Interviewer: A methionine sits among acidic side chains at this site on LpoB, the PBP1b-binding outer membrane lipoprotein from Mucilaginibacter.

The target sequence is: MKKIILPIIAAFIISGCADNKAQEKAALDSVLAIHEKVMGSDESLLKNKTLLDSLLKKDTTALLKDSVTRHLSEVINADSAMDNWMHNFDADLTGKLPVERMIYLRSQKKMITKVDSQINAALLASDRYLKNMKMK

The starting minibinder is: SRAREVYEEVRQLIRRHLRTLNPRYARYLRQQLGRLLRQYRQYQQNPGAISEEQMEQHLRKFYALVEAIIERYQ

Modelled complex:
């Protein structure tokens, strides 16, 4: 009884540690996969920013300046949101308990997903705007 | 400059580890490095667009990410 209980407890502890590392790795991989997708938008963000910048420098009416500025701001804000997420993301997780690491990684997945949504909205709106202005 | 010094540190870290990293993480880090290098080129060509301090912070954050992956998630 005692000898059997000791190996079972040790196996459970070892399995628990391996299970935690595997869960953390899977959660990290999820976060990084979304961030990888988000970074796929880099060239589109830069292109639309450049086109909006050039349109803003033209001799245009106050109404056109306001609409160009609005779309430009959203593209800039979306790119900044990605940089801010990358700046604040802590992949090291040293000093967190395993449950805290999982809570953190799930939260970061939600945050990078919101960044992805913000980027897609900014690109969709600016793409439509730039097509209407004969820029794309 | 400090941004240039950190940039060289990042290059050395990548040289040491990228070929032996798990391919999943190597692909991700290569993409993030691509974005970082584009920002660094813009910093060199147009210093007013990104401050040296901001560029240094981006580079140090990437360095820390690579270290964390090597030490913890390899």
């Amino acid at each position: 009884m005692k000898k059997i209980i000791l190996p079972i407890i040790a196996a459970f502890i070892i399995s628990g540690c391996a299970d935690n590392k595997a869960q953390e790795k899977a959660a990290l991989d999820s976060v990084l996969a979304i961030h990888e997708k988000v970074m796929g938008s880099d060239e589109s963000l830069l292109k639309n920013k450049t086109l909006l910048d050039s349109l803003l420098k033209k001799d245009t009416t106050a109404l056109l300046k306001d609409s160009v500025t609005r779309h430009l701001s959203e593209v800039i804000n979306a790119d900044s949101a990605m940089d801010n997420w990358m700046h604040n993301f802590d992949a090291d997780l040293t000093g967190k308990l395993p449950v805290e690491r999982m809570i953190y990684l799930r939260s970061q997945k939600k945050m990078i997903t919101k960044v992805d949504s913000q980027i897609n909205a900014a690109l969709l709106a600016s793409d439509r705007y730039l097509k209407n202005m004969k820029m794309k | 400059s400090r941004a240039r010094e950190v940039y060289e540190e990042v290059r050395q870290l990548i040289r040491r580890h990228l070929r032996t990293l798990n391919p999943r993480y190597a692909r991700y880090l290569r993409q993030q490095l691509g974005r970082l290098l584009r920002q660094y080129r813009q910093y060199q060509q147009n210093p007013g667009a990104i401050s040296e301090e901001q560029m240094e912070q981006h580079l140090r954050k990437f360095y820390a990410l690579v270290e964390a992956i090597i030490e913890r998630y390899q």

How should we read the comparisons?

Designer: The structures are computed, so every effect on binding is a prediction, not a measurement. All mutations are in the binder, whose second and third helices face the target around that methionine, Met39.

Interviewer: What happens with Arg35Ala and Arg72Ile?

Designer: The mutant ranks far lower than the start. In helix 2, Arg35 forms salt bridges with target Asp42, Asp79 and Asp83 and lies against Met82, whereas alanine makes no lasting contact. In helix 3, Ile72 gives up a salt bridge to target Glu24 and gains packing against Leu93 and Thr94. Lost charge pairing probably hurts, though either mutation could contribute.

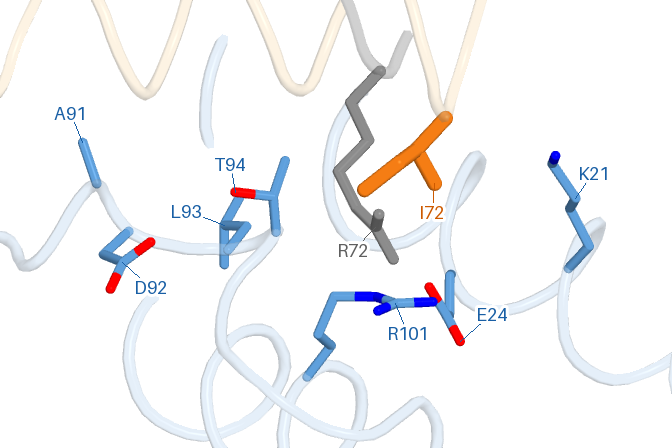
Arg72Ile, with the old side chain gray, the new one orange, and target residues including Glu24, Leu93, Thr94 and Arg101 blue. Throughout, dashed lines are the polar contacts of just the one model drawn; the text follows the consensus of the predictions, so the two can differ.

Interviewer: And Tyr25Leu with Arg35Trp, both in helix 2?

Designer: The calculation strongly disfavors them, so the start stays. The binder sits differently: Leu25 meets target Met39, where tyrosine hydrogen-bonds to Lys25 and Asp29, and Trp35 rests on target His87. A bulky, neutral ring cannot replace arginine's salt bridges.

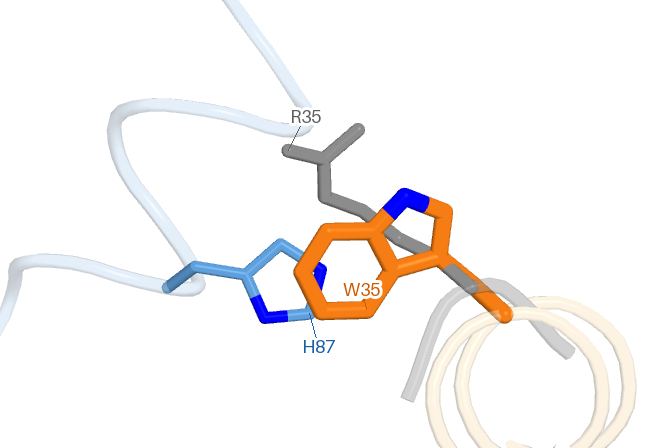
Arg35Trp near target His87, with the old binder overlaid on the new pose.

Interviewer: What about Arg27Lys and Gln32Asn in the same helix?

Designer: This mutant ranks higher and becomes the running best. Lys27 only grazes target Glu36, arginine's salt-bridge partner, and Asn32 keeps target Met39 while letting go of His35 and Met86. These reduced contacts don't explain the gain.

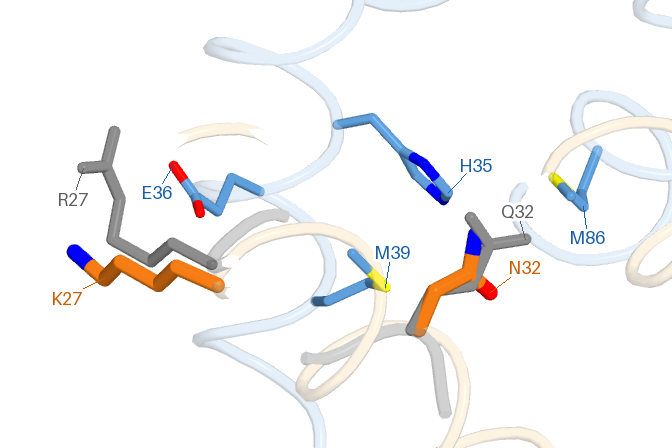
Gln32Asn and Arg27Lys with target His35, Glu36, Met39 and Met86.

Interviewer: How do Arg38Lys and Gln57Arg fare?

Designer: The predicted effect is neutral, and neither is kept. Arg38 in helix 2 merely brushes target Leu46 and Asp79, while Gln57 in helix 3 lies against target His87. Neither replacement holds a contact, suggesting that those interactions matter little here.

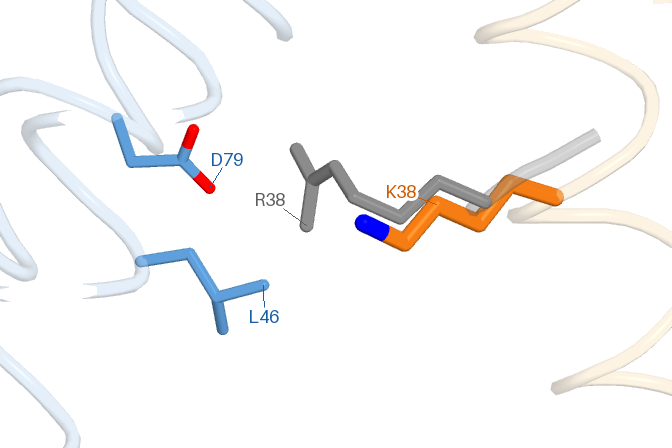
Arg38Lys with target Leu46 and Asp79.

Interviewer: Lys61Ile with Arg72His, in helix 3?

Designer: They rank far below the running best. Lys61 packs against target Met86, His87 and Phe89 and hydrogen-bonds to the backbone at His87 and Phe89. Isoleucine retains the His87 packing but has no side-chain donor, a plausible cost. His72 also changes neighbors, from target Arg101 to Thr94, so the cause isn't isolated.

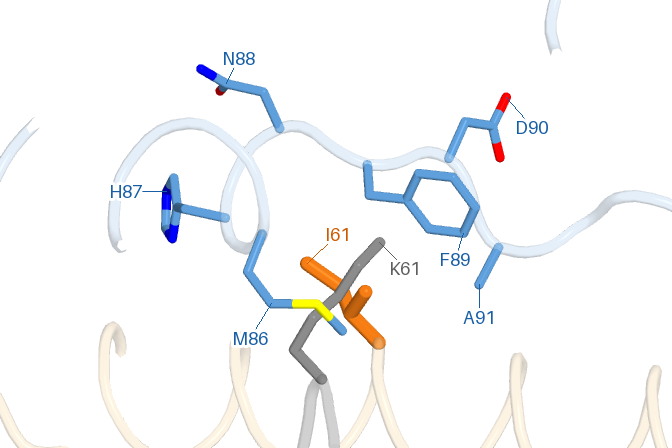
Lys61Ile with the target stretch from Met86 to Ala91.

Interviewer: What do Arg35Gln and Leu65Ile do?

Designer: Their predicted effect is strongly negative. In the running best, Arg35 engages the target's aspartate cluster and Leu65, in helix 3, touches target Met86. The mutant cannot be placed reliably, so its contacts are unknown, though losing the positive charge may contribute.

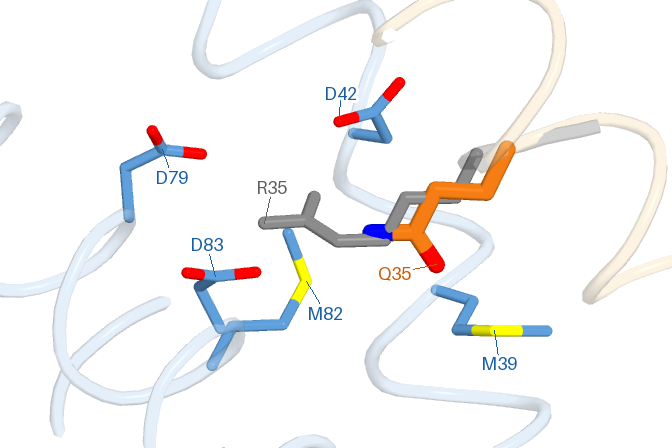
Arg35Gln with target Met39, Asp42, Asp79, Met82 and Asp83.

Interviewer: And Arg24Ile plus Tyr73Leu?

Designer: That pair is heavily disfavored by the calculation. Arg24 in helix 2 pairs with target Glu36, and Tyr73 in helix 3 leans on target Leu28. Neither replacement finds a steady partner, so this end of the interface may lose both attraction and packing.

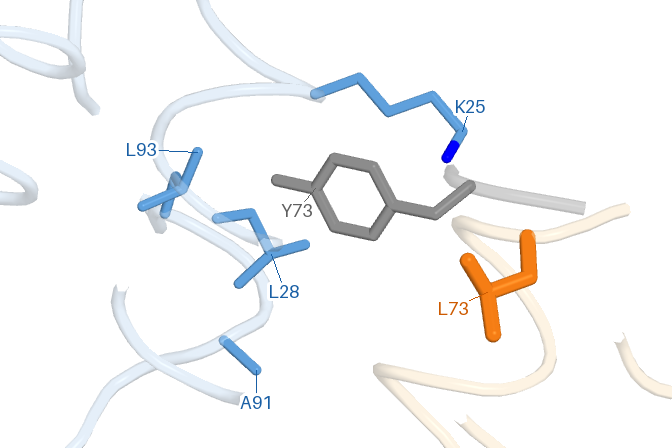
Tyr73Leu with target Lys25, Leu28, Ala91 and Leu93.

Interviewer: How about Arg35Ile and Arg72Met?

Designer: The mutant ranks much lower. Ile35 touches target Met39 but cannot pair with the aspartates, while Met72 leaves target Arg101 for Leu28. Hydrophobic contact seems a poor exchange for Arg35's salt bridges.

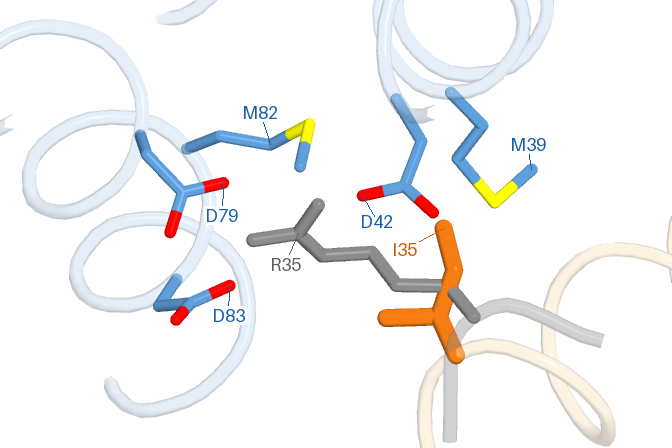
Arg35Ile with target Met39, Asp42, Asp79, Met82 and Asp83.

Interviewer: What comes of Arg38Asn with Arg72Asn?

Designer: A large negative predicted effect. Neither asparagine holds a contact, yet Arg38 only skims the target and Arg72 sits near the like-charged target Arg101, so the local changes explain little. The cost may be indirect, since binder Lys61 loses its hydrogen bonds to the target backbone.

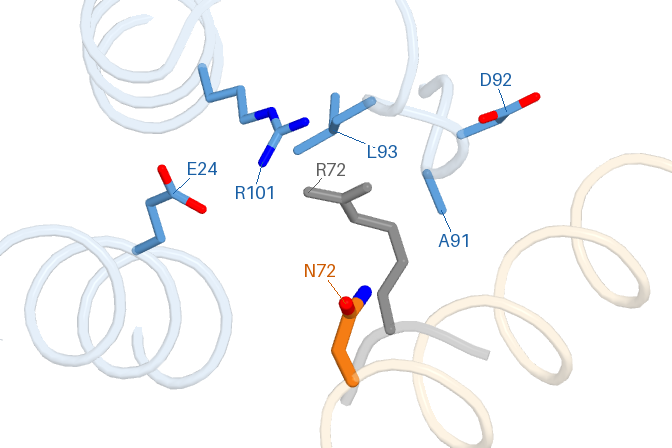
Arg72Asn with target Glu24, Asp92 and Arg101.

Interviewer: Tyr28Phe and Ala68Ser?

Designer: They rank lower. Tyr28 in helix 2 hydrogen-bonds to target His35 and packs against Leu32, His35, Glu36 and Met39. Without the hydroxyl, that bond goes, and the ring trades Glu36 and Met39 for Trp85 and Phe89. Ser68 in helix 3 keeps alanine's contacts with target Ala91 and Asp92, making the ring the likelier cause.

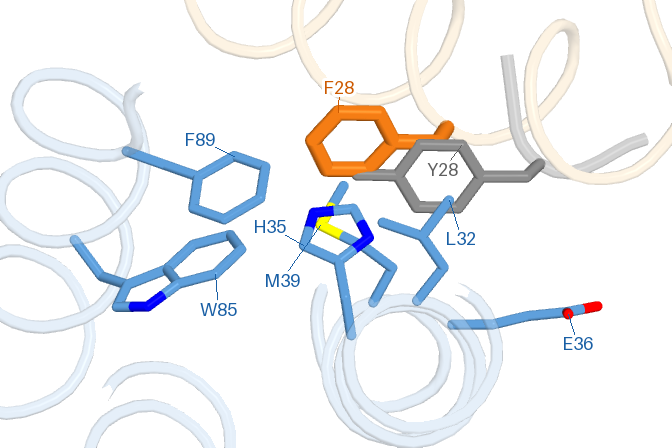
Tyr28Phe with target Leu32, His35, Met39, Trp85 and Phe89.

Interviewer: And Tyr28Phe paired with Phe62Tyr?

Designer: The calculation strongly disfavors that combination. Phe28 again loses the bond to target His35 and the packing against Glu36 and Met39. In helix 3, Tyr62 just reaches target Met86, where phenylalanine has no stable contact. Both Phe28 mutants fit the idea that the hydroxyl positions the ring, though neither isolates it.

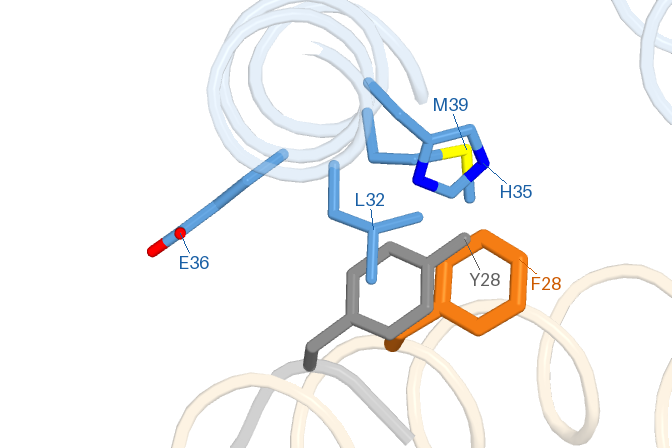
Tyr28Phe with target Leu32, His35, Glu36 and Met39.

Interviewer: What about His58Arg and Lys61Arg in helix 3?

Designer: The predicted effect is positive, and both join the running best. Arg58 settles against target His87, which histidine only grazes. Arg61 exchanges lysine's backbone hydrogen bonds for a salt bridge with target Asp90, perhaps helped by its longer reach. The pose also shifts, with binder Gln39 gaining a hydrogen bond to target His87 and binder Tyr25 losing one to target Asp29, so the benefit may be distributed.

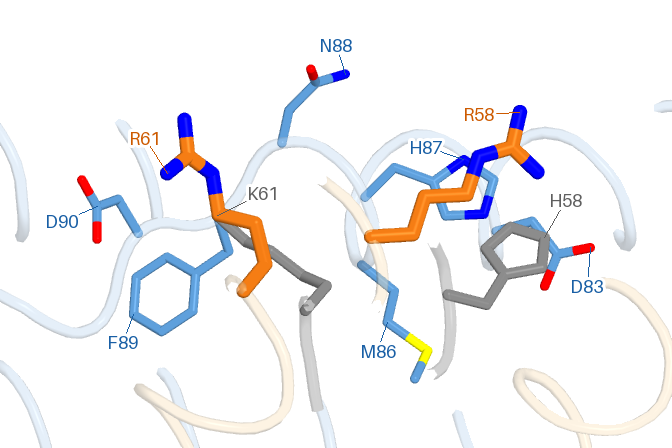
Lys61Arg and His58Arg with target Asp83, His87, Phe89 and Asp90.

Interviewer: How do Phe62Tyr and Ala64Gly compare?

Designer: They are favored by the calculation and carried forward. Tyr62 rests against target Met86 and His87, where phenylalanine hardly reaches Met86. Nearby Gly64, like alanine, only skims target Ala91 and Asp92. Fuller aromatic packing may help, as may new hydrogen bonds from binder Gln31 and Arg35 to the target backbone. Tyr62 also appears in a strongly disfavored mutant, so any benefit may depend on the pose and accompanying mutations.

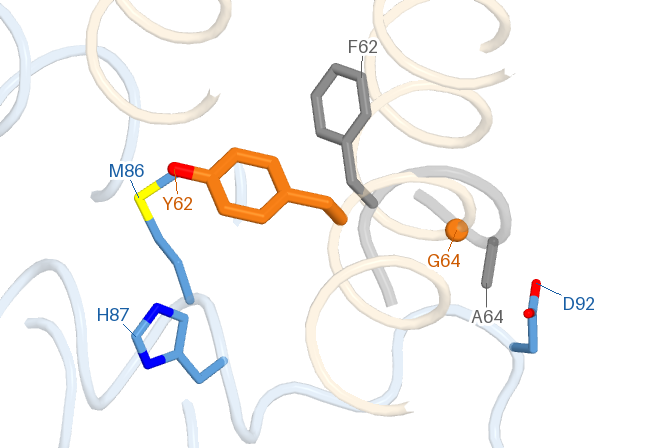
Phe62Tyr and Ala64Gly with target Met86, His87 and Asp92.

Interviewer: Ala68Met with Arg72Gln?

Designer: This mutant ranks lower. In the current pose, Arg72 lies along target Asp29, Leu32 and Ala33 and forms a salt bridge with Glu36. Glutamine swaps that bridge for a hydrogen bond to Asp29. Met68 packs against target Leu28, Phe89 and Ala91, where alanine makes little contact, so extra packing doesn't guarantee a gain.

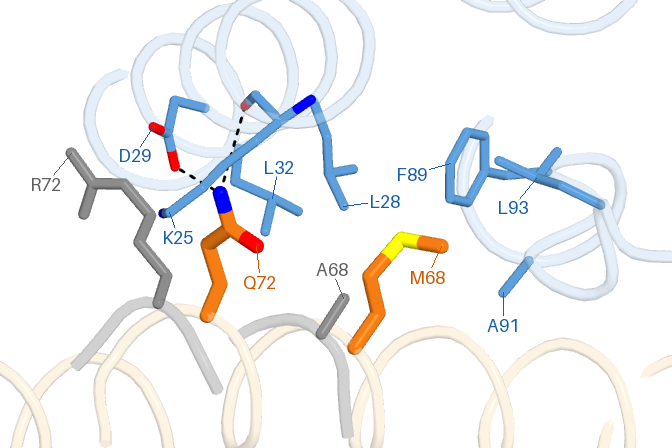
Arg72Gln and Ala68Met with target Leu28, Asp29, Leu32, Phe89 and Ala91.

Interviewer: And Asn32Val with Arg72Met?

Designer: They rank about level with the running best, which stays. Val32 firms up asparagine's glancing contact with target Met86. Met72 loses the bridge to target Glu36 but lies along Lys25, Leu28, Asp29 and Leu32. Packing may offset the loss, so a charge at binder position 72 doesn't appear essential.

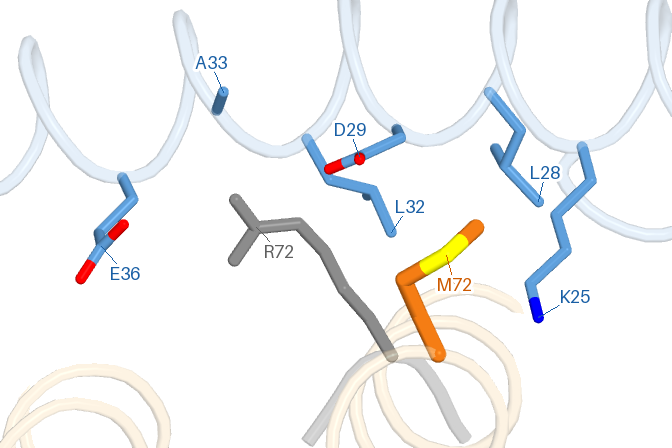
Arg72Met with target Lys25, Leu28, Asp29, Leu32 and Glu36.

Interviewer: What happens with Tyr28Arg and Tyr62Ile?

Designer: The predicted effect is negative. Arg28 touches target Glu36 and hydrogen-bonds to its backbone but loses tyrosine's contacts with His35 and Met39. Ile62 scarcely reaches target Met86 and His87, where tyrosine packs. Both histidine and methionine patches may suit a broad ring better.

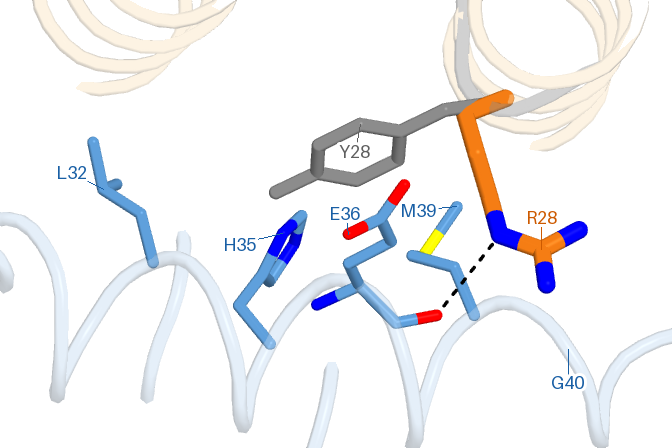
Tyr28Arg with target His35, Glu36, Met39 and Gly40.

Interviewer: How about Gln31Leu and Arg58Lys?

Designer: The ranking is essentially unchanged, and neither is kept. In helix 2, Leu31 loses glutamine's hydrogen bond to the backbone of target Met39 but packs against Met39 and Asp42. Lys58 rests on target His87 as arginine does. Binder Arg38 loses its salt bridges to target Asp79 and Asp83, with no evident net cost.

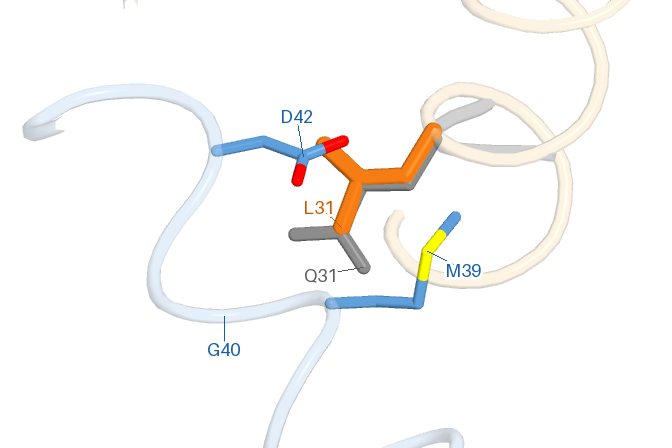
Gln31Leu with target Met39, Gly40 and Asp42.

Interviewer: Which design is best overall?

Designer: The one carrying Arg27Lys, Gln32Asn, His58Arg, Lys61Arg, Phe62Tyr and Ala64Gly. It ranks far higher than the start, and its interface is predicted with confidence.

Its sequence is: SRAREVYEEVRQLIRRHLRTLNPRYAKYLRQNLGRLLRQYRQYQQNPGAISEEQMEQRLRRYYGLVEAIIERYQ

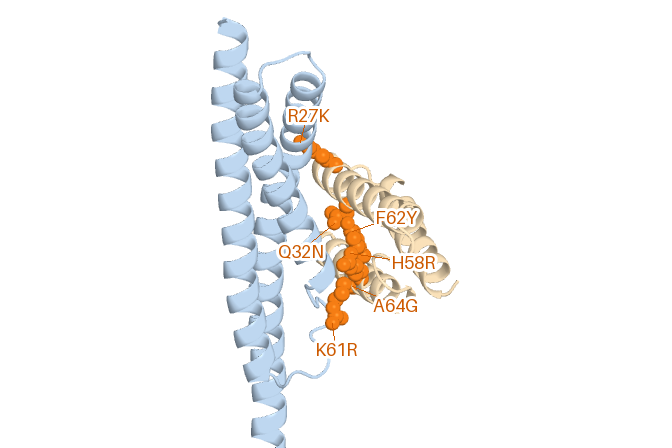
The final complex, with the target pale blue, the binder pale orange, and side chains that differ from the start as orange spheres.

Interviewer: So what does this target want from a binder?

Designer: The predictions favor positive side chains facing its acidic ones. Binder Arg35 is central, meeting target Asp42, Asp79 and Asp83, while binder Arg24 pairs with target Glu36 and binder Arg61 with target Asp90. They also favor tyrosines at binder position 28, against target His35 and Met39, and, in the final pose, at 62, against target Met86 and His87. Binder Gln39 and Tyr73 add hydrogen bonds, and Leu65 adds hydrophobic packing.

Binder positions 31, 32 and 58 seem more tolerant, and 72 accepts methionine alongside Val32 in the final pose. Because the mutations come in pairs, individual preferences remain inferences. Still, the predictions argue against neutral residues at 35, replacing Tyr28, and trading the polar side chains at 24, 61 or 73 for branched hydrophobic ones.